Side-chain edits in an antibody Fv directed at an acidic glycosyl hydrolase surface

A surface crowded with carboxylates poses a chemical problem: each acidic group that a binder covers gives up water and needs a partner in return. The site considered here, on a glycosyl hydrolase 115 C-terminal domain-containing protein from an unclassified Bacteroides, combined acidic loops with scattered basic and nonpolar side chains. All structures and binding effects below were model predictions, and experiments might show otherwise.

Target sequence: MGSFTIEGYGGVSVILRVPVRNPTEAIKQKVNGFIESNGYVSMEAENYTRSVDRPPVSWLRIPGLGRTLSGITPVPVTYPAQETAGDGPRLEYQVHLFSSGEIKIRAYLFPTLDFHYSGGLKYTISIDDEDLQIINIHEGATNRVWEQWLRNNINLQVSKHYADRPGDHTVKFWMVDPGIVLEKLEVVTGESKAIFLGPAESHYQSEAEGK

Starting Fv: VH: QVQLQQSGADLVRPGASVKLSCTASGFTDTDATMHWVKQRPEQGLEWIGRIRPTTGDTKYAPKFQDKATLTADTSSNTAYLQLSSLTSEDTAVYYCGRYFSLDSWGQGTTLTVSS VL: DIVMTQSQKLMSTSVGDRVSITCKASQIVDQQVAWYQQKPGQSPKPLIYLASLRHTGVPDRFTGSGSGTDFTLTINNVQSDDLADYFCLQAKNGRATFGAGTKLELK

In silico complex, binder last:
């Protein structure tokens, strides 16, 4: 049995208690990262487990971007498109899944224009190092779609991935083009609606149990 | 930057087993998959398999399913390739590489199986 | 198992030429293709991954293209330093397969 505290707007918090599959002492000590519950893992962009810079490129936190959330963006914005996979600039999010098989990753992005005139700004995303996918955040954007993104302060992108087993995995989000601003990632393993701000951030547990 | 340092050349008898190593330095990504590639003299590259060090999960090419065993030690950033029941067909240079993009390669280990 | 076919085993070229090396997958591999350069006695050097993205330090005269099953590595303005073996790799579904390689040499 484990418990989670969920923080909402206005300082409201809720303790959520969930059963843990095979809750042995070893599982508690070996679980590291954001924990799947209720068919998803939700992660605020700023709470990455690890960032990888590639100087002069680094990751900048933008407090209060959008309605309430911080964004994370690679800087400088004038730097050329980057190589992905391997050592490229990236954010890593450790997750612990109880599910396996086909999953989706939702990336909640701040709506930005393609100011590089590159045919759309891109990022690369994976579960672990397998089946990497390049996502163009402007692909298929009509004026009507763009207006909806601005109204909601969210450009939502979805990619399909495969988790070959339950357990510890790493979600990797690479810069391809500067100008991408990530606000939230969500791994969808069950039924979870793509609502305006996505679900509240999932519980994080580190190997150093306790704080 | 990242360097993948492989164990030295080895000479072994047919029928024996050998364990080759590959140690990463300069950048420690304990979640990076480690891959092994075989190259016989004057021949192309063959992917053997890969391991995710943090979980021990492996995938192998079918040809190597019964020949190779991949292991890893995250505390030392070292991946291992064990080859069993060696024959002359196993004489080759063996490379390790990082990620499916193989963005870093080791210097290679020459294995000679003498009759 | 997905077979990667490099139909050109040997290509002869001249400095300054444009050369295209092809690789065909037996099944759809989307963008999961990489290209490597190998010179005698050396480890392979990564050039292209995800079909079209250049690895750091690779000159822009190397260009990767294709998706699905048909992939091409193009070398514009060939230099003498580009004479090497070139291998494609597919990595769909967590398993990889190399093509047999294409040797590029001077006429």
């Amino acid at each position: 049995m484990g418990s989670f505290t969920i923080e909402g707007y206005g300082g409201v918090s809720v303790i959520l208690r969930v059963p843990v599959r095979n809750p042995t002492e070893a599982i508690k000590q070996k679980v590291n990262g954001f924990i799947e519950s209720n068919g998803y893992v939700s992660m605020e962009a700023e709470n990455y487990t690890r960032s990888v810079d590639r100087p002069p490129v680094s990751w900048l936190r933008i407090p209060g971007l959008g309605r309430t959330l911080s964004g994370i963006t690679p800087v400088p914005v004038t730097y050329p498109a980057q190589e992905t996979a391997g050592d490229g600039p990236r954010l890593e999010y450790q997750v612990h899944l109880f599910s396996s098989g086909e999953i989706k990753i939702r990336a909640y992005l701040f709506p930005t224009l393609d100011f590089h005139y590159s045919g759309g700004l891109k990022y690369t995303i994976s579960i672990d190092d397998e089946d990497l996918q390049i996502i163009n955040i402007h692909e298929g954007a009509t004026n009507r779609v763009w207006e909806q993104w601005l109204r909601n302060n969210i450009n939502l992108q979805v990619s399909k991935h495969y988790a070959d087993r339950p357990g510890d995995h790493t979600v990797k989000f690479w810069m391809v083009d500067p100008g991408i601003v990530l606000e939230k990632l969500e791994v969808v393993t069950g039924e979870s609606k793509a609502i305006f701000l996505g679900p509240a951030e999932s519980h994080y547990q580190s190997e150093a149990e306790g704080k | 930057q990242v360097q993948l340092q492989q164990s030295g050349a080895d000479l072994v008898r047919p029928g024996a087993s050998v364990k080759l190593s590959c140690t990463a330095s300069g950048f420690t990504d304990t979640d990076a998959t480690m891959h092994w590639v075989k190259q016989r003299p004057e021949q192309g590259l063959e992917w053997i398999g890969r391991i995710r060090p943090t979980t021990g999960d492996t995938k192998y090419a079918p040809k190597f399913q019964d020949k190779a065993t991949l292991t890893a030690d995250t505390s030392s950033n070292t991946a291992y390739l064990q080859l069993s029941s060696l024959t002359s067909e196993d004489t080759a240079v063996y490379y390790c590489g990082r990620y499916f993009s193989l963005d870093s390669w080791g210097q290679g280990t020459t294995l000679t199986v003498s009759s | 198992d997905i077979v990667m076919t490099q139909s050109q085993k040997l290509m002869s070229t001249s400095v300054g030429d444009r050369v295209s090396i092809t690789c065909k997958a037996s099944q759809i591999v989307d963008q999961q293709v990489a290209w490597y350069q190998q010179k005698p006695g050396q480890s392979p050097k990564p050039l292209i991954y995800l079909a079209s993205l250049r690895h750091t330090g690779v000159p822009d005269r190397f260009t990767g293209s294709g998706s699905g099953t048909d992939f091409t590595l193009t070398i514009n303005n060939v230099q003498s330093d580009d004479l090497a073996d070139y291998f494609c790799l597919q990595a769909k579904n967590g398993r990889a397969t190399f093509g047999a390689g294409t040797k590029l040499e001077l006429k």

Residues were numbered sequentially along each chain rather than by an antibody scheme. HC and LC mark the binder's heavy and light chains. Each variant was compared with the parent, meaning the best design at that point.

Histidine in place of LC Asn93, in CDR-L3, scored above the starting design and became the parent. Both residues hydrogen-bonded to target Asp131 through their backbone, so the local contact did not explain the gain. Elsewhere, HC Tyr99 gained a hydrogen bond to target Asp87 and LC Gln32 settled against target Leu132, while HC Asp29 lost a salt bridge to target Lys172.

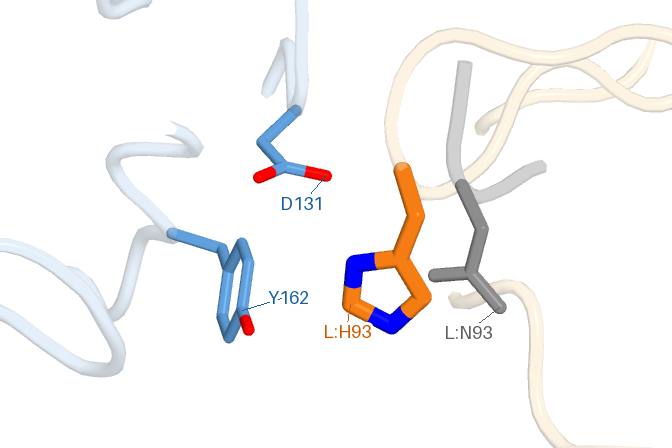
Histidine in place of LC Asn93 near target Asp131 and Tyr162, with the old side chain gray, the new one orange and target residues blue. Only one of the repeated predictions is pictured each time, with dashes for its possible hydrogen bonds; the text counts only contacts that most of the models share.

Alanine in place of LC Gly94 was predicted to diminish binding greatly. This CDR-L3 glycine had only grazed target Glu130, yet with alanine the complex could not be modelled reliably. The loop may have needed the small size or backbone freedom of glycine.

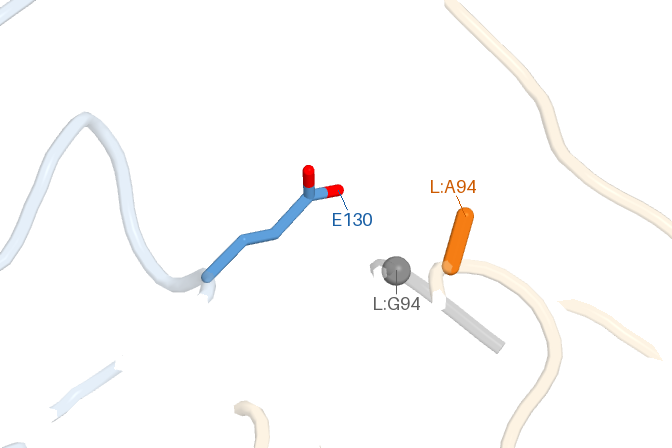
Alanine in place of LC Gly94, overlaid on the parent's pose, with target Glu130.

With asparagine in place of HC Arg52, in CDR-H2, the variant scored far below the parent. Arginine had formed a salt bridge with target Asp128 and a hydrogen bond with target Thr170, despite lying near the like charge of target Arg165. No dependable binding arrangement emerged for asparagine, which probably lacked the reach and charge to replace these bonds.

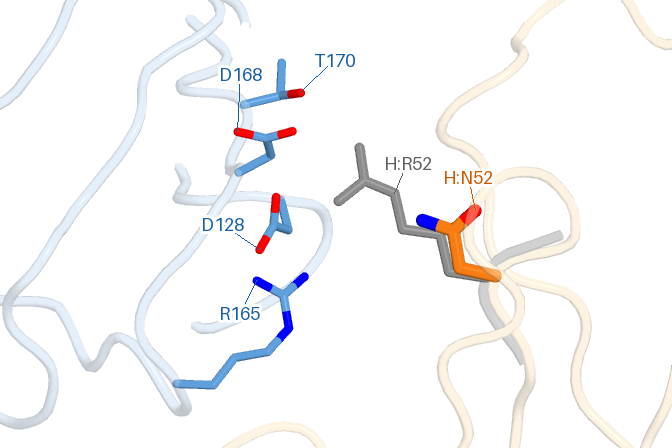
Asparagine in place of HC Arg52, overlaid on the parent's pose, with target Asp128, Arg165 and Thr170.

Tyrosine in place of HC Arg98, in CDR-H3, also scored far below the parent. The arginine had paired with target Asp87, and the variant's placement was uncertain. A phenol can donate a hydrogen bond but cannot balance a carboxylate's charge, a likely reason for the loss.

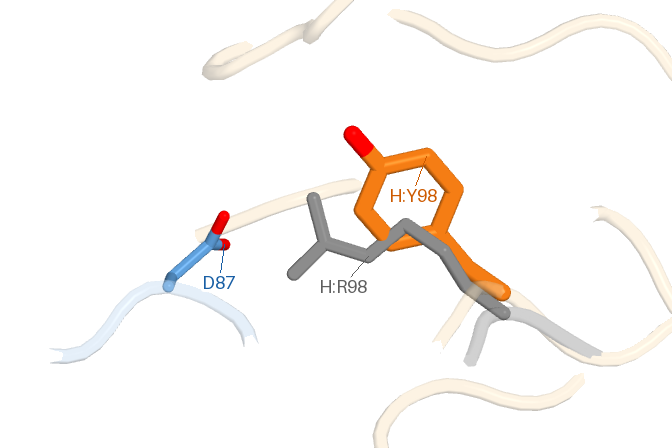
Tyrosine in place of HC Arg98, overlaid on the parent's pose, with target Asp87.

Arginine in place of LC Leu53, in CDR-L2, was predicted to diminish binding. Leucine had rested against target Thr84 and Ile134. The Fv now adopted a different pose, with arginine contacting target Ala141 and hydrogen-bonding to its backbone. This suggested that a nonpolar side chain suited the original patch better, despite the acidity of the wider site.

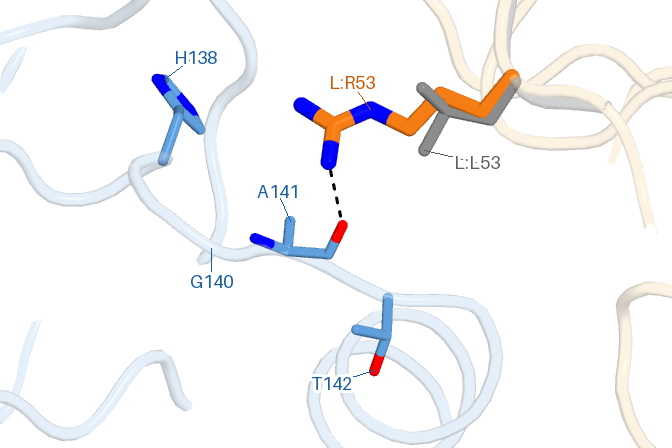
Arginine in place of LC Leu53, with the parent overlaid on the new pose, near target His138, Gly140, Ala141 and Thr142.

A variant with lysine in place of HC Tyr99 scored far below the parent. The CDR-H3 tyrosine had lain against target Gly86 and Asp129 while hydrogen-bonding to target Asp87. Lysine yielded no trustworthy complex, so positive charge apparently could not substitute for a flat ring with a well-placed hydroxyl.

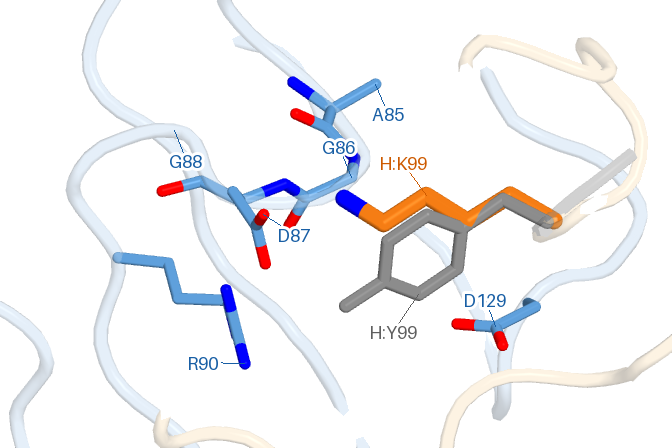
Lysine in place of HC Tyr99, overlaid on the parent's pose, with target Gly86, Asp87 and Asp129.

Arginine in place of LC Thr56 scored about level with the parent, which was retained. This CDR-L2 threonine had nestled against target Glu83, hydrogen-bonding through both backbone and side chain. Arginine exchanged those contacts for a salt bridge to the same glutamate but lay near the positive LC Arg54, and the gains and losses may have cancelled.

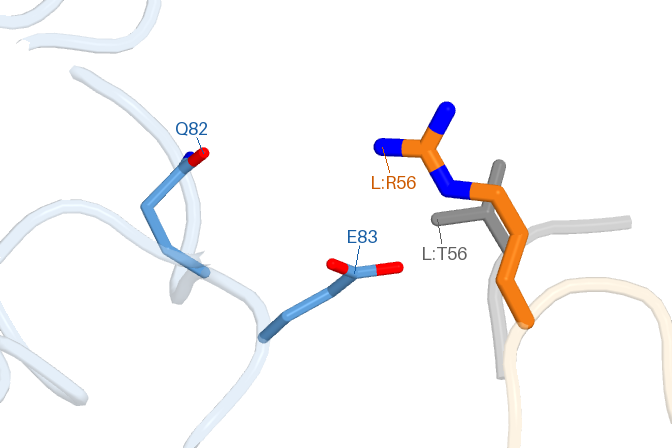
Arginine in place of LC Thr56, with target Gln82 and Glu83.

Tryptophan in place of HC Asp57, in CDR-H2, was predicted to boost binding and was carried forward. Aspartate had formed a salt bridge with target Arg165, whereas the indole spread across target Arg165, Pro166, Gly167 and His169. Broad contact with this loop appeared to be worth more than the ion pair. In addition, HC Thr28 gained hydrogen bonds to target Asp87 and Arg90, and HC Asp29 and Asp103 no longer lay close to the like charge of target Asp87.

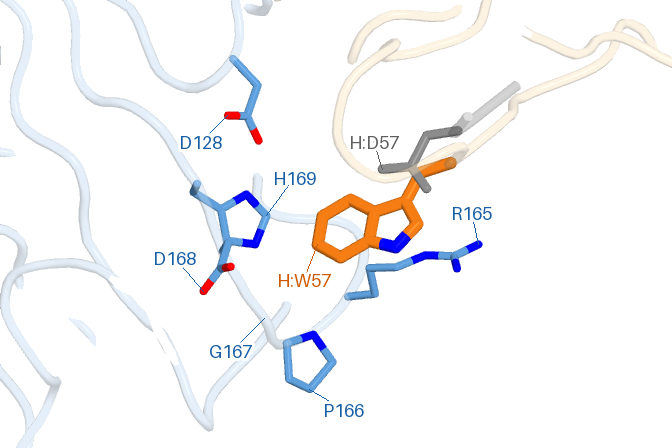
Tryptophan in place of HC Asp57, with target Arg165, Pro166, Gly167 and His169.

Asparagine in place of HC Trp57 scored far below this new parent. The ring that had covered the target loop from Arg165 to His169 was gone, and the model found no convincing complex. A small amide presumably offered too little surface.

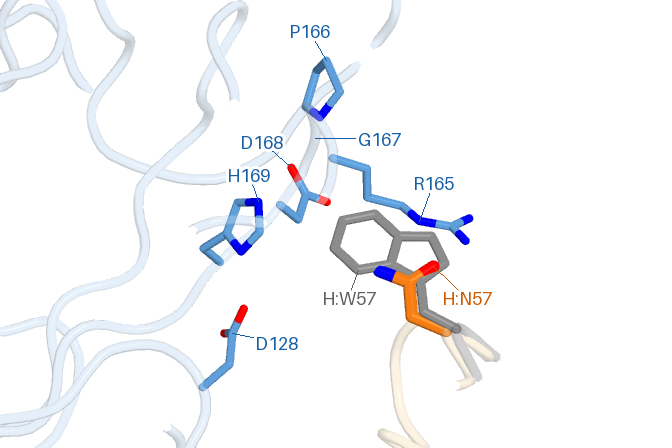
Asparagine in place of HC Trp57, overlaid on the parent's pose, with target residues Arg165 to His169.

Arginine in place of LC Lys92 left predicted binding essentially unchanged and was not kept. Either basic residue at this CDR-L3 position merely brushed target Asp131. The hydrogen bonds from HC Thr28 disappeared without evident cost, suggesting that they contributed little.

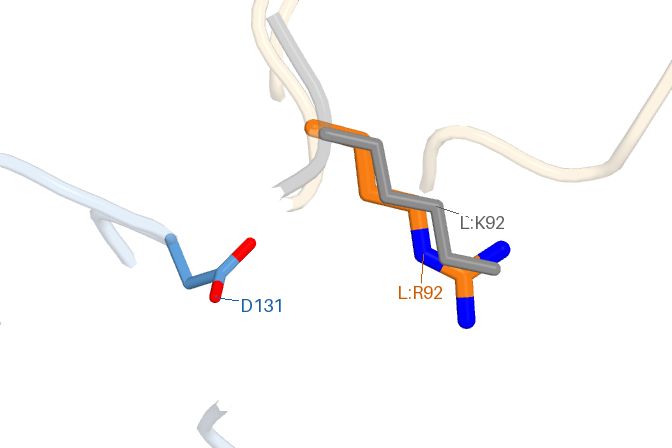
Arginine in place of LC Lys92, with target Asp131.

Serine in place of HC Trp57 was predicted to diminish binding sharply. As with asparagine, the Fv could not be placed with confidence, consistent with a side chain too small to span target Arg165, Pro166, Gly167 and His169.

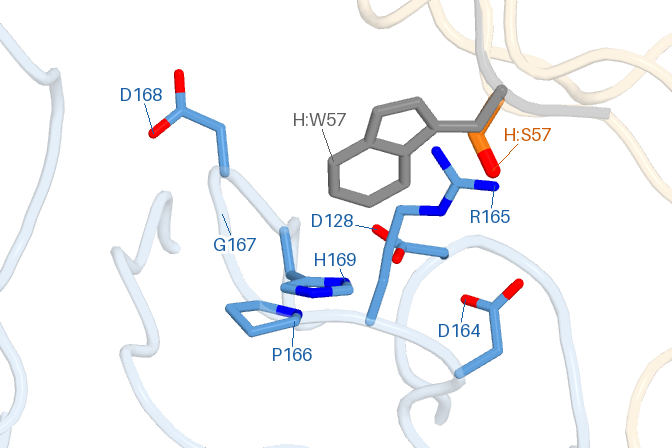
Serine in place of HC Trp57, overlaid on the parent's pose, with target residues Asp164 to His169.

With proline in place of HC Phe100, in CDR-H3, the variant scored on a par with the parent and was not adopted. Phenylalanine had leaned on target Leu132. Proline preserved that contact and added target Ala85 and Gly86, while HC Tyr99 lost its contact with the latter. An aromatic ring therefore seemed unnecessary here.

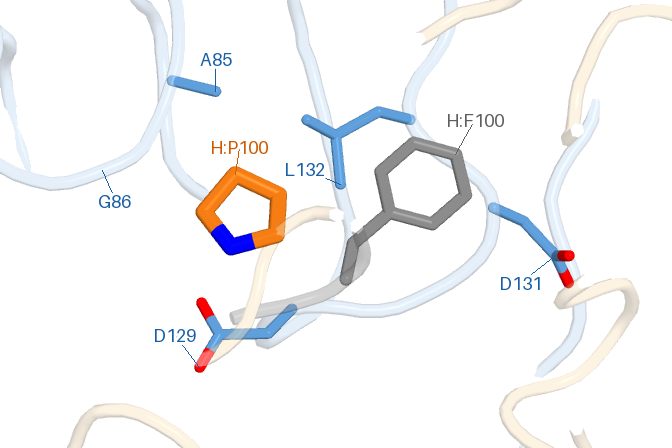
Proline in place of HC Phe100, with target Ala85, Gly86 and Leu132.

Glutamate in place of HC Trp57 scored far below the parent. It restored a salt bridge to target Arg165 but gave up the contacts with target Pro166, Gly167 and His169, and it brought a negative charge near target Asp164. HC Arg52 also lost its close packing with target Asp128. Again, charge pairing seemed a poor exchange for aromatic coverage.

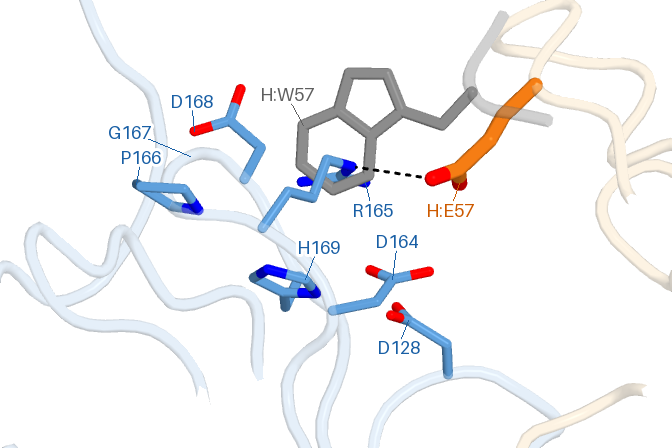
Glutamate in place of HC Trp57, with target Asp128 and residues Asp164 to His169.

A steep drop in binding was predicted for glutamate in place of HC Arg50. This CDR-H2 arginine had formed a salt bridge with target Glu130, and the variant had no well-defined binding mode. Reversing the charge probably turned an attraction into a repulsion.

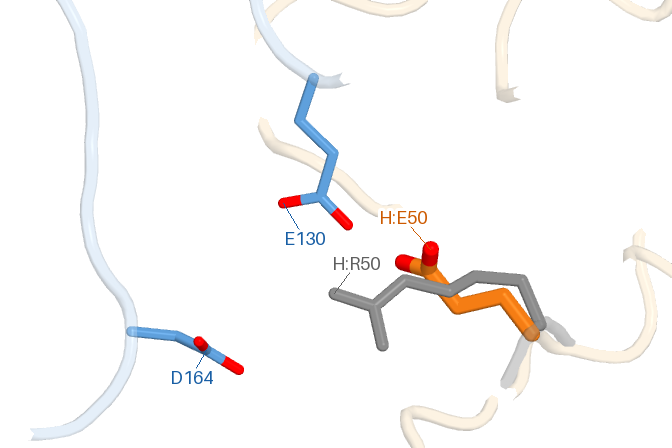
Glutamate in place of HC Arg50, overlaid on the parent's pose, with target Glu130 and Asp164.

Threonine in place of HC Ser101, in CDR-H3, scored above the parent and replaced it. Serine had made no consistent target contact, and threonine only just reached target Leu132. Further away, HC Asp31 gained a hydrogen bond to target Thr170 and HC Asp29 a salt bridge to target Arg50, while the bonds from HC Thr28 were lost. The extra methyl group may have adjusted the loop, but its faint contact did not by itself explain the gain.

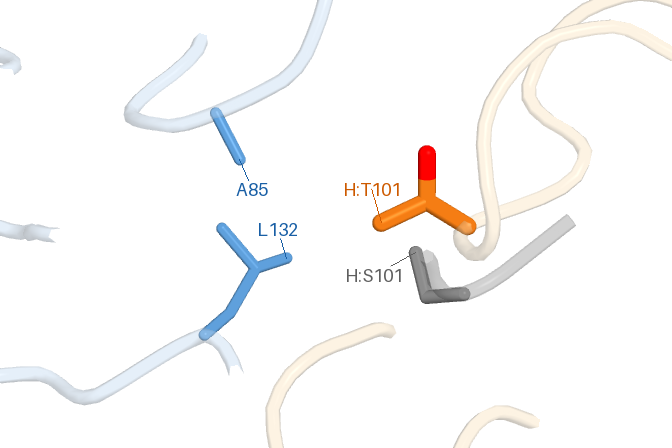
Threonine in place of HC Ser101, with target Ala85 and Leu132.

Tyrosine in place of LC Gly94 was predicted to diminish binding severely. Where glycine had skimmed target Glu130, the bulky ring left the complex unresolved. Together with the alanine variant, this suggested little tolerance for a side chain at this position.

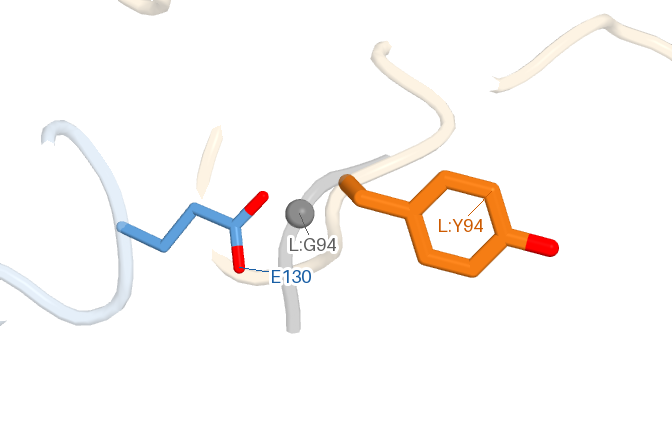
Tyrosine in place of LC Gly94, with target Glu130.

Asparagine in place of HC Trp57, now alongside HC Thr101, scored far below the parent. Tryptophan had covered target Arg165, Gly167 and His169, but asparagine kept only a marginal contact with Arg165. The pose shifted, and HC Phe27 and Asp31 lost their contacts with target Asp87 and Thr170, respectively.

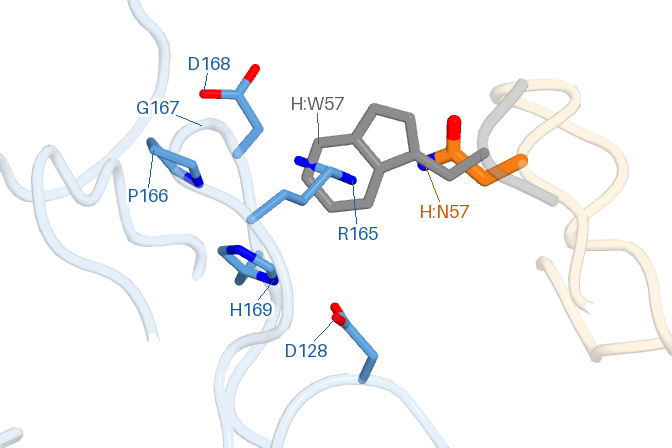
Asparagine in place of HC Trp57, with target residues Arg165 to His169.

The best design overall carried LC His93, HC Trp57 and HC Thr101. It scored far above the starting design, and its interface was predicted with confidence.

Final Fv: VH: QVQLQQSGADLVRPGASVKLSCTASGFTDTDATMHWVKQRPEQGLEWIGRIRPTTGWTKYAPKFQDKATLTADTSSNTAYLQLSSLTSEDTAVYYCGRYFTLDSWGQGTTLTVSS VL: DIVMTQSQKLMSTSVGDRVSITCKASQIVDQQVAWYQQKPGQSPKPLIYLASLRHTGVPDRFTGSGSGTDFTLTINNVQSDDLADYFCLQAKHGRATFGAGTKLELK

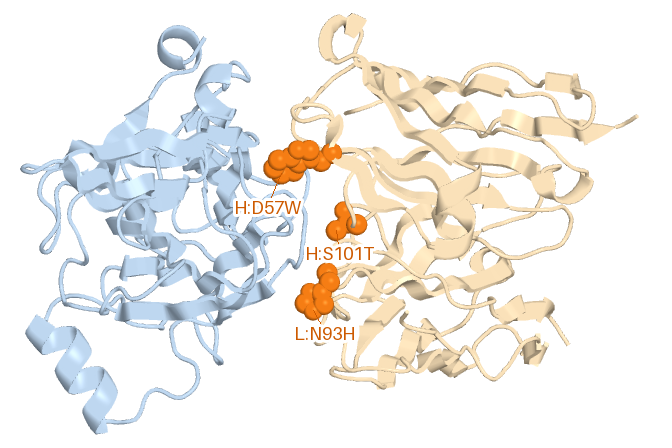
The whole final complex, with the target pale blue, the binder pale orange and side chains that differ from the start shown as orange spheres.

The predictions favored arginines at HC positions 50, 52 and 98, paired with target Glu130, Asp128 and Asp87, respectively. They also favored a large aromatic side chain at HC 57 over the target loop from Arg165 to His169, tyrosine at HC 99 against target Gly86, Asp87 and Asp129, and glycine at LC 94. Leucine was preferred to arginine at LC 53, although its own target contacts did not persist in the final model. Histidine at LC 93 and threonine at HC 101 helped for less evident reasons, while LC 56, LC 92 and HC 100 each tolerated the alternative tried. The changes to avoid were removing or reversing the paired positive charges, replacing HC Trp57 with a smaller polar or acidic residue, enlarging LC Gly94, and trading close packing for positive charge merely because the target was acidic.